The binder covers a mixed surface on its target, an IclR-ED domain-containing protein from the Burkholderia cepacia complex. Nonpolar side chains from a helix and neighbouring strands lie among polar and charged groups. The binder is a helical miniprotein of 64 residues.

Target sequence: MFVGRPYAVDLFATTRVTTALFVQDGSSTVRCVEKIHGPNEPLDTGNPGTCAPMHCTAAGKVILAFSGKATAQLPESLVQYTPRTIGDPAILNKELALIRRDGYGIEGEEWRRGVSAVAVPIVNRYNQVLGALSCGGQSAVSDWTDETMVQVRKIAEIMKDQARRIATAMESTRGS

Starting binder sequence: MSEFFVLKLIAFVLPDPEINKEFFKLQEELEKEGKTYKDFKKNPKGAEIIDAFYKKLDEKVESL

Computed backbone of the complex, before any changes:
């Protein structure tokens, strides 16, 4: 496990940002189902088939926040991957409430050191969450400023518009 | 390196092939020299690229 990840983190630190679609896969994980934009890197989490934990990823937290029932079913303990991972379900629930209020979620080095992401829910016209649109890459939270957060909010608005288009396209197949 | 996060998000969420090409070209050149986002901002071409990204972002948000 650990042997391969240091090399992947180093390679990812020099690569561009990945935009990808994630769906829930089981009670505690998300799976990438499509890469929209991003490099062809073997260890990119935005490669289709890649799984990630829900509680510490932007996509996962957004799906949890908008699923309606998932907040009551959080595990009693949440694996701590980094010092920034939210390991307390009560604290996670407070963050999920903010995500519901704002319409987007942020992962700041919570799963992997040096990696951050922004995600928005993909919801249909019945307010059912179909998945999440996530965009992420190399970023240290210590480098973030108030200006960073202002721009991230604007980026999230564009992503919400893209997510609505994705949801519409998925429903054009009748019964997605 | 990670100071480029916002610009990279814009580059991929709201792609523009010409702005992106100039951005990654200059960023790569400065990285080879051991330079940072501060150096990118001070570079006249870098400043133009930053302004172009933010203008494009603002215009798109206004149109929503």
């Amino acid at each position: 496990m650990f042997v391969g990840r240091p090399y992947a983190v180093d390679l990812f630190a020099t690569t561009r940002v990945t935009t990808a679609l994630f769906v829930q896969d089981g009670s505690s994980t998300v799976r990438c189902v499509e890469k929209i934009h991003g490099p062809n890197e073997p260890l990119d989490t935005g490669n289709p088939g890649t799984c990630a934990p829900m509680h510490c990823t932007a996509a996962g937290k957004v799906i949890l926040a908008f699923s309606g029932k998932a907040t009551a079913q959080l595990p009693e303990s949440l694996v701590q991957y980094t010092p920034r991972t939210i390991g307390d379900p009560a604290i996670l629930n407070k963050e999920l409430a903010l995500i519901r209020r704002d319409g987007y979620g942020i992962e700041g080095e919570e799963w992997r050191r040096g990696v951050s992401a922004v995600a928005v829910p993909i919801v249909n016209r019945y307010n059912q969450v179909l998945g999440a649109l996530s965009c992420g890459g190399q970023s240290a939270v210590s480098d973030w400023t108030d200006e960073t957060m202002v721009q991230v909010r604007k980026i999230a608005e564009i992503m919400k518009d893209q997510a609505r288009r994705i949801a519409t396209a998925m429903e054009s197949t009748r019964g997605s | 390196m990670s100071e480029f996060f916002v610009l990279k998000l814009i580059a991929f969420v709201l792609p523009d092939p010409e702005i992106n090409k100039e951005f990654f070209k200059l960023q790569e050149e400065l990285e080879k020299e051991g330079k940072t986002y501060k150096d990118f901002k001070k570079n006249p071409k870098g400043a133009e690229i930053i302004d172009a990204f933010y203008k494009k972002l603002d215009e798109k948000v206004e149109s929503l």

Every structure and every effect on binding described here comes from computation, not experiment. Each variant is made from, and compared with, the working design, meaning the best binder so far.

## Leu9 to Pro, Leu14 to Lys

Changing Leu9 to Pro and Leu14 to Lys looks like a large step backward in predicted binding. Leu9, in the binder's first helix, rests against target Cys135 and Ile155, while Leu14 grazes target Ile158. The variant cannot be placed reliably. Proline may disrupt the helix, though the lysine could share the blame.

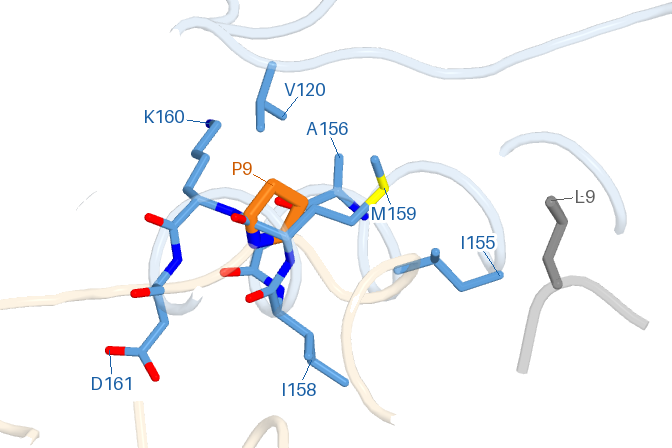
Leu9 to Pro, overlaid on the earlier design's pose near target Ile155 and Ile158, with the old side chain gray, the new orange and target residues blue. Each close-up shows one of several predicted models, with close polar atoms joined by dashes; some don't hold up in repeat predictions, and the text doesn't count them.

## Leu57 to Tyr

When Leu57 is changed to Tyr, predicted binding is greatly weakened. From the fourth helix, the leucine fits against target Gln151, Lys154, Ile155 and Ile158. No dependable bound arrangement emerges with tyrosine, whose rigid ring may be too large for this space.

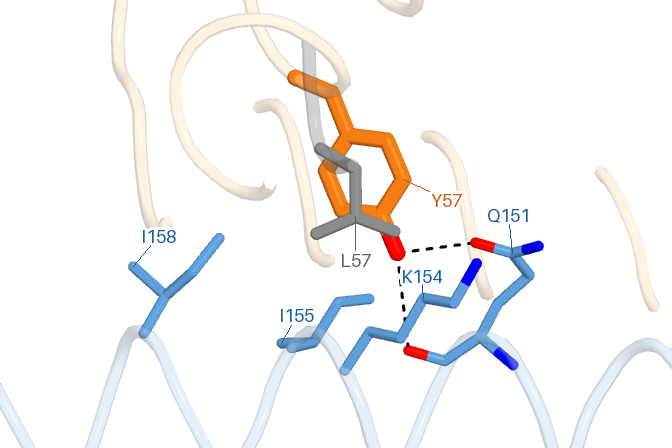
Leu57 to Tyr beside target Gln151, Lys154, Ile155 and Ile158.

## Leu9 to Ile, Phe24 to Trp

With Leu9 to Ile and Phe24 to Trp, the binder is predicted to grip worse. Ile9 keeps leucine's partners and adds target Val17, but Trp24 loses a faint contact with target Arg16. The binder shifts, and its Ser2 and Glu3 give up packing against target Ser139 and Asp143.

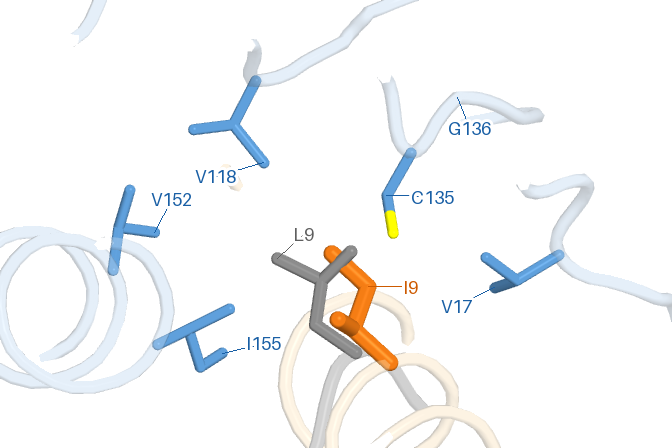
Leu9 to Ile among target Val17, Cys135 and Ile155.

## Leu9 to Ile

Changing only Leu9 to Ile makes the predicted hold much looser. The residue trades target Cys135 for Val17, the binder shifts, and its Val13 leaves target Ile155 and Met159. Isoleucine branches closer to the backbone than leucine, so shape seems to matter here as well as hydrophobicity.

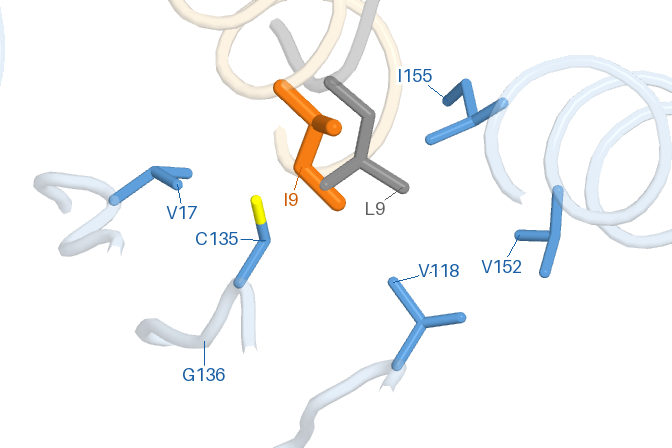
Leu9 to Ile near target Val17, Val118, Cys135 and Ile155.

## Glu3 to Met

The Glu3 to Met variant looks like a step backward in modelled binding. Glu3, in the binder's opening loop, lies against the like-charged target Asp143. Methionine keeps the contact and removes the apparent repulsion, so the contacts do not explain the loss.

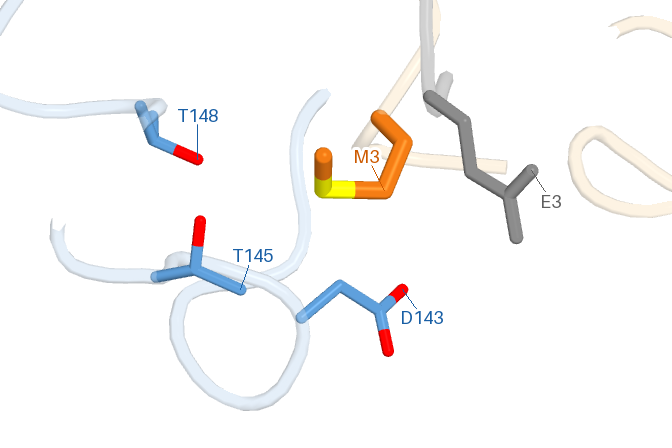
Glu3 to Met near target Asp143, Thr145 and Thr148.

## Leu57 to Ala

When Leu57 to Ala is introduced, computed binding weakens. Alanine only brushes target Ile158, abandoning Gln151, Lys154 and Ile155, and binder Leu64 loses target Glu157. Together with the tyrosine result, this suggests a space suited to a medium-sized nonpolar side chain.

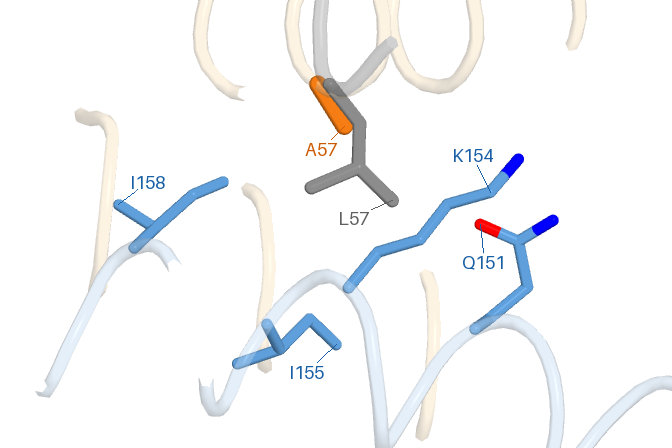
Leu57 to Ala beside target Gln151, Lys154, Ile155 and Ile158.

## Phe12 to His

With Phe12 to His, the binder is predicted to grip better. In the first helix, phenylalanine simply leans on target Val17. Histidine keeps that contact and hydrogen-bonds to target Thr15 and Thr19, so its smaller, polar ring plausibly suits this hydroxyl-bearing patch. Binder Val13 loses target Met159 and Gln162, while binder Phe5, Leu9 and Phe24 gain contacts. His12 enters the working design.

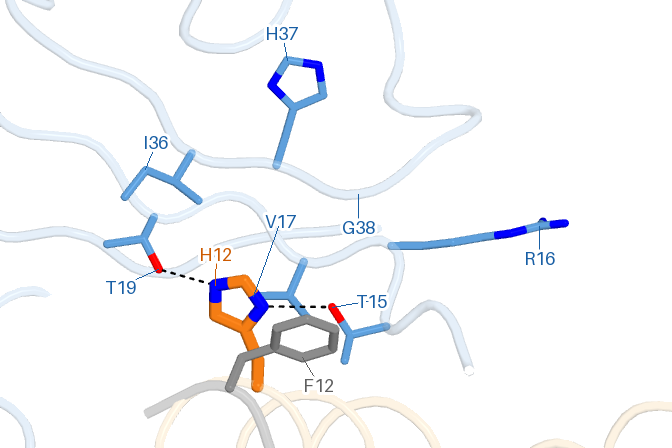
Binder Phe12 to His among target Thr15, Val17 and Thr19.

## His12 to Ala, Phe24 to Ile

Changing His12 to Ala and Phe24 to Ile leaves the predicted hold neither tighter nor looser. Ala12 retains target Val17 but loses the hydrogen bonds, and Ile24 only skims target Thr15, where phenylalanine covers Thr14 and Thr15. New contacts from binder Met1 to target Ile106, Ala117 and Thr148 may compensate. Histidine's bonds thus appear dispensable in this setting, but neither change is kept.

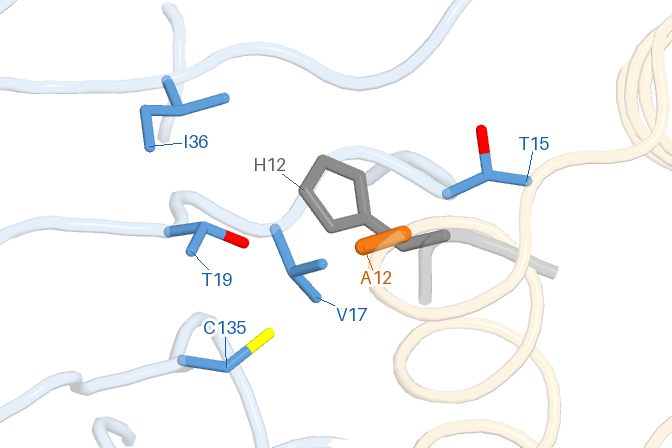
His12 to Ala near target Thr15, Val17 and Thr19.

## Leu9 to Ile, Asp58 to Leu

Pairing Leu9 to Ile with Asp58 to Leu looks like a setback for predicted binding. Ile9 holds target Ile155 but loses Val17 and Cys135, while Leu58 cannot form aspartate's salt bridge to target Lys154. Either loss could contribute.

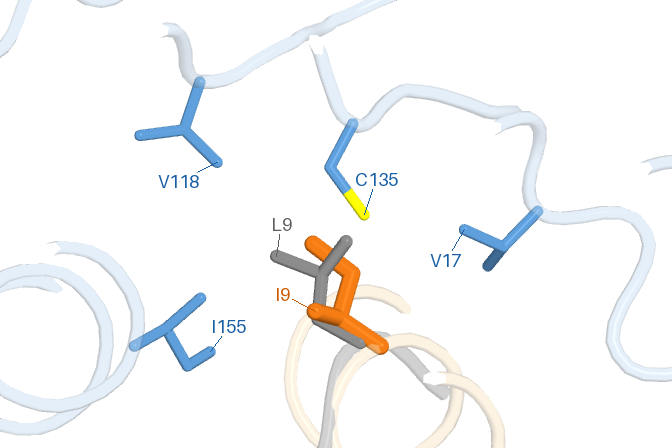
Leu9 to Ile beside target Val17, Cys135 and Ile155.

## Glu3 to Gly, Pro17 to Lys

When Glu3 to Gly and Pro17 to Lys are introduced, predicted binding improves. Glu3 by now only grazes target Asp143. In the variant, the backbones of binder Gly3 and Phe4 hydrogen-bond to that aspartate, and binder Phe5 settles against it and target Trp144. Glycine may let the main chain approach more closely. Position 17, in the second helix, has no lasting target contact either way, but neither change is tested alone. Both are carried forward.

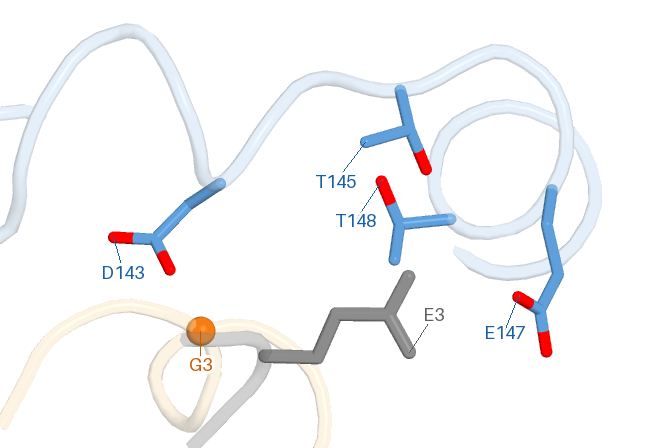
Glu3 to Gly near target Asp143, Thr145 and Thr148.

## Ile19 to Leu

With Ile19 to Leu, the binder is expected to grip about the same. Neither side chain steadily engages the target from this second-helix position, and the working design keeps isoleucine.

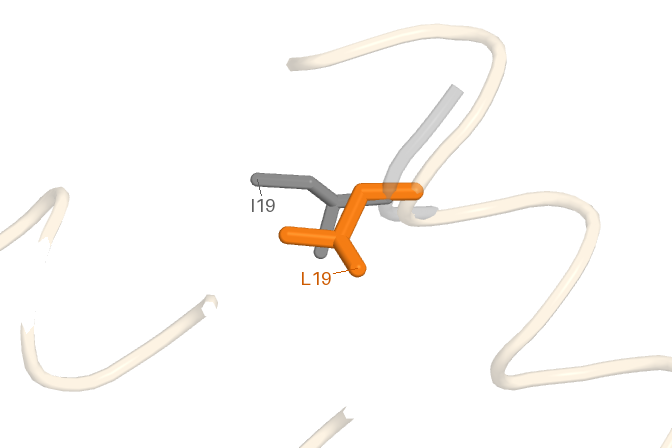
Ile19 to Leu, with no target residue close enough to draw.

## Val13 to Met, Phe24 to Tyr

Changing Val13 to Met and Phe24 to Tyr loosens the modelled hold. Methionine reaches beyond valine's partner, target Ile155, to Ile158 and Met159, but Tyr24 leaves target Thr14 and Thr15. The binder shifts and loses its backbone bonds to target Asp143. Extra packing in one place may come at the expense of the overall fit.

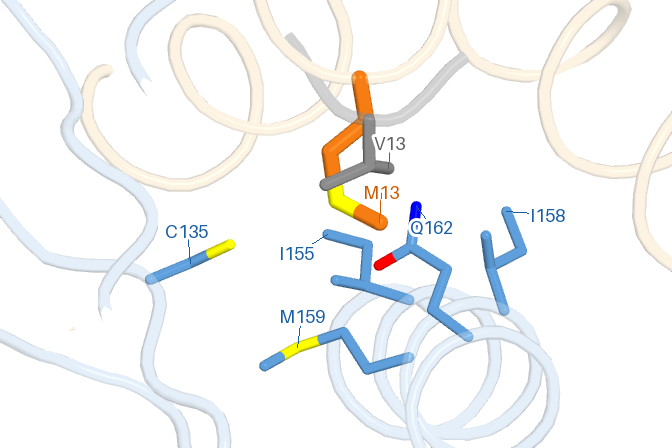
Val13 to Met beside target Ile155, Ile158 and Met159.

## Gln27 to Lys

Gln27 to Lys looks like a wash for predicted binding. This second-helix position makes no persistent target contact before or after, so the added charge has no evident partner there. Gln27 stays.

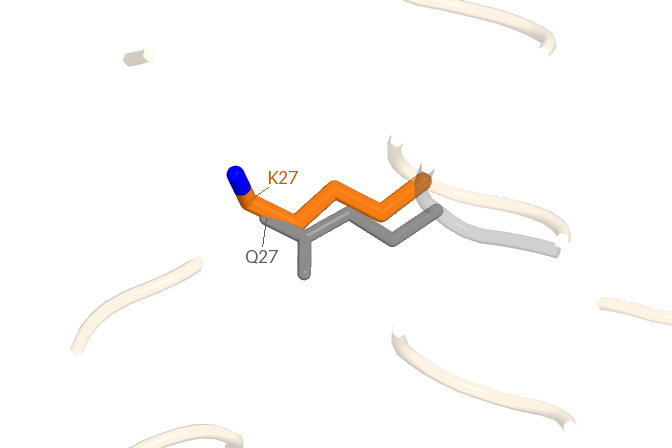
Gln27 to Lys, with no target residue near enough to show.

## Gly3 to Glu, His12 to Leu

When Gly3 to Glu and His12 to Leu are introduced, computed binding weakens sharply. The backbone bonds from binder positions 3 and 4 to target Asp143 disappear. Leu12 touches target Val17 and Thr18 but cannot replace histidine's hydrogen bonds to Thr15 and Thr19. Losing both polar attachments together may explain the size of the drop.

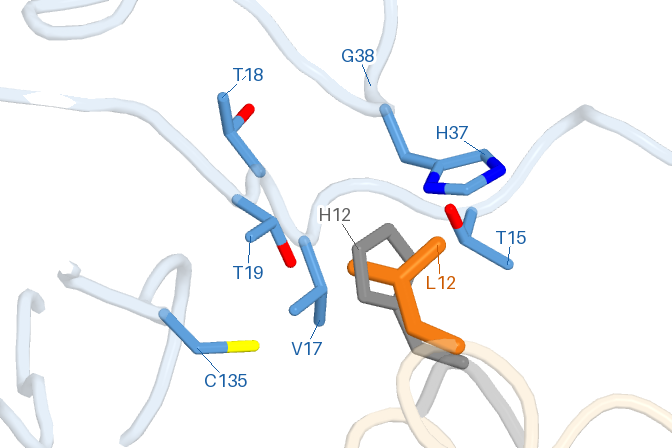
His12 to Leu among target Thr15, Val17, Thr18 and Thr19.

## Phe24 to Tyr, Leu57 to Trp

With Phe24 to Tyr and Leu57 to Trp, the predicted grip is far worse. Phe24 normally meets target Thr14 and Thr15, and Leu57 meets target Gln151, Lys154 and Ile155, but this variant has no trustworthy placement. The result echoes the earlier aromatic residue at position 57, although Tyr24 may contribute.

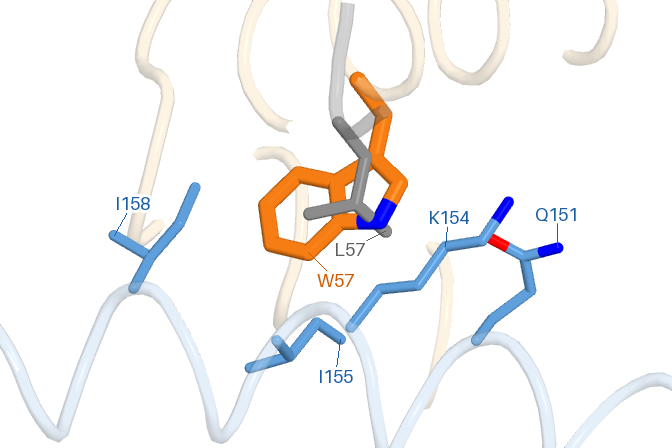
Leu57 to Trp beside target Gln151, Lys154, Ile155 and Ile158.

## Lys21 to Tyr

Changing Lys21 to Tyr leaves the computed hold much as it was. Neither residue keeps in touch with the target from the second helix. Binder His12 loses contact with target Phe12 at no apparent cost, and Lys21 is retained.

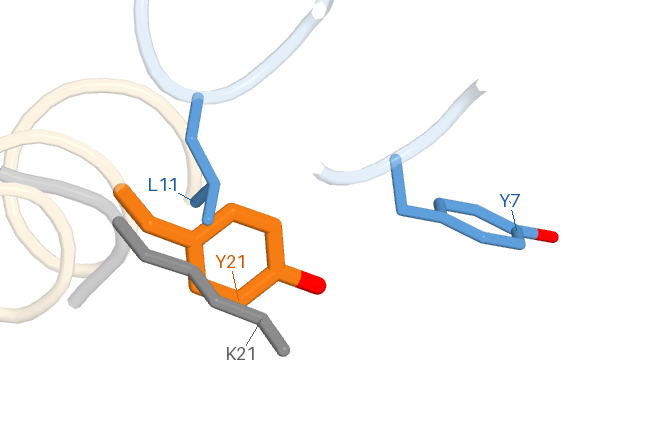
Lys21 to Tyr near target Tyr7 and Leu11.

## His12 to Phe

Returning His12 to Phe looks like a step backward in predicted binding. The ring lies against target Arg16, Val17 and Gly38 without bonding to Thr15 or Thr19, and binder Phe4 loses its backbone bond to target Asp143. Since alanine is tolerated here alongside Ile24, poorly fitting nonpolar bulk may matter as well as the missing bonds.

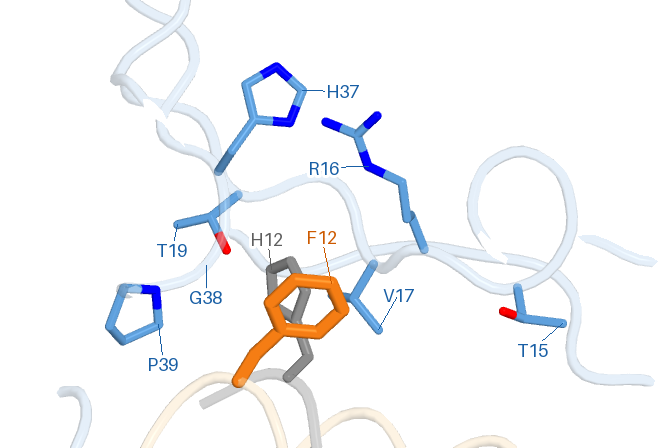
His12 to Phe among target Thr15, Arg16, Val17 and Gly38.

## Val6 to His, Tyr54 to Thr

When Val6 to His and Tyr54 to Thr are introduced, modelled binding weakens. Both new residues hydrogen-bond to target Gln151, but His6 gives up valine's contact with target Val152, and Thr54 loses tyrosine's bond to target Glu147. The new bonds apparently do not repay these losses.

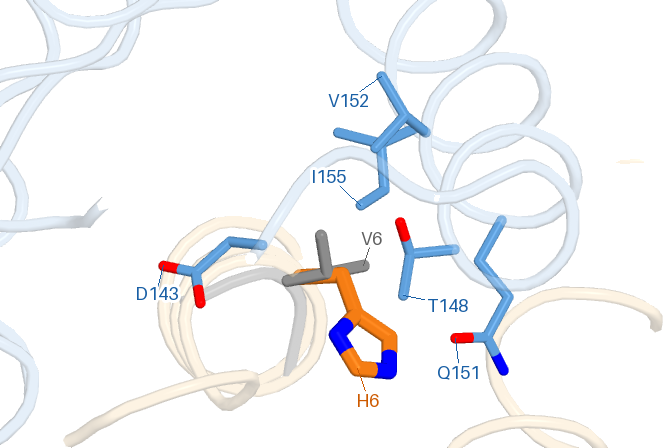
Val6 to His near target Thr148, Gln151 and Val152.

## Lys41 to Ala

With Lys41 to Ala, the binder is predicted to grip about the same. The change removes a salt bridge from the third helix to target Glu147. Such pairs often contribute little where water competes for the charges, which may apply here. Lys41 stays.

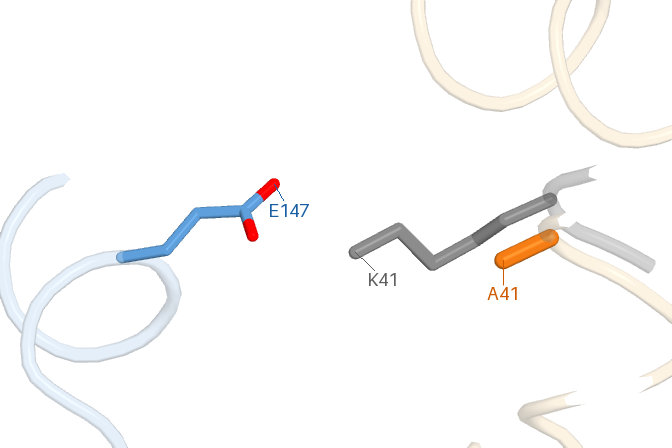
Lys41 to Ala near target Glu147.

## The resulting design

The best design overall carries Glu3 to Gly, Phe12 to His and Pro17 to Lys, and is predicted to bind far better than the starting binder.

Final binder sequence: MSGFFVLKLIAHVLPDKEINKEFFKLQEELEKEGKTYKDFKKNPKGAEIIDAFYKKLDEKVESL

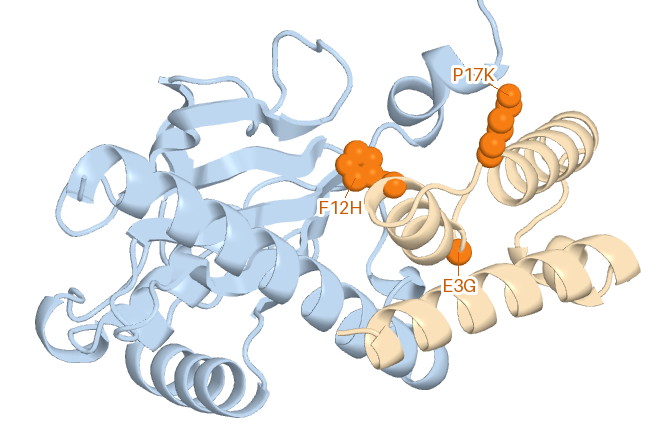
The whole final complex, with the target pale blue, the binder pale orange and side chains that differ from the start as orange spheres.

The predictions favor a closely fitted nonpolar centre, with binder Leu9 against target Val17 and Ile155, and binder Leu57 against target Gln151, Lys154 and Ile155. They argue against isoleucine or proline at position 9, and against either alanine or a large aromatic ring at position 57.

Around this centre, they favor histidine over a bulky nonpolar residue at position 12, facing target Thr15 and Thr19. They also favor Gly3, introduced together with Lys17, which appears to bring the backbone to target Asp143. Binder Val6, Val13, Phe24, Tyr54 and Asp58 are reasonable to keep, although the evidence comes only from paired changes. The changes tried at binder positions 19, 21, 27 and 41 make little predicted difference. Added contacts are best avoided when they displace the binder from its seat on the target.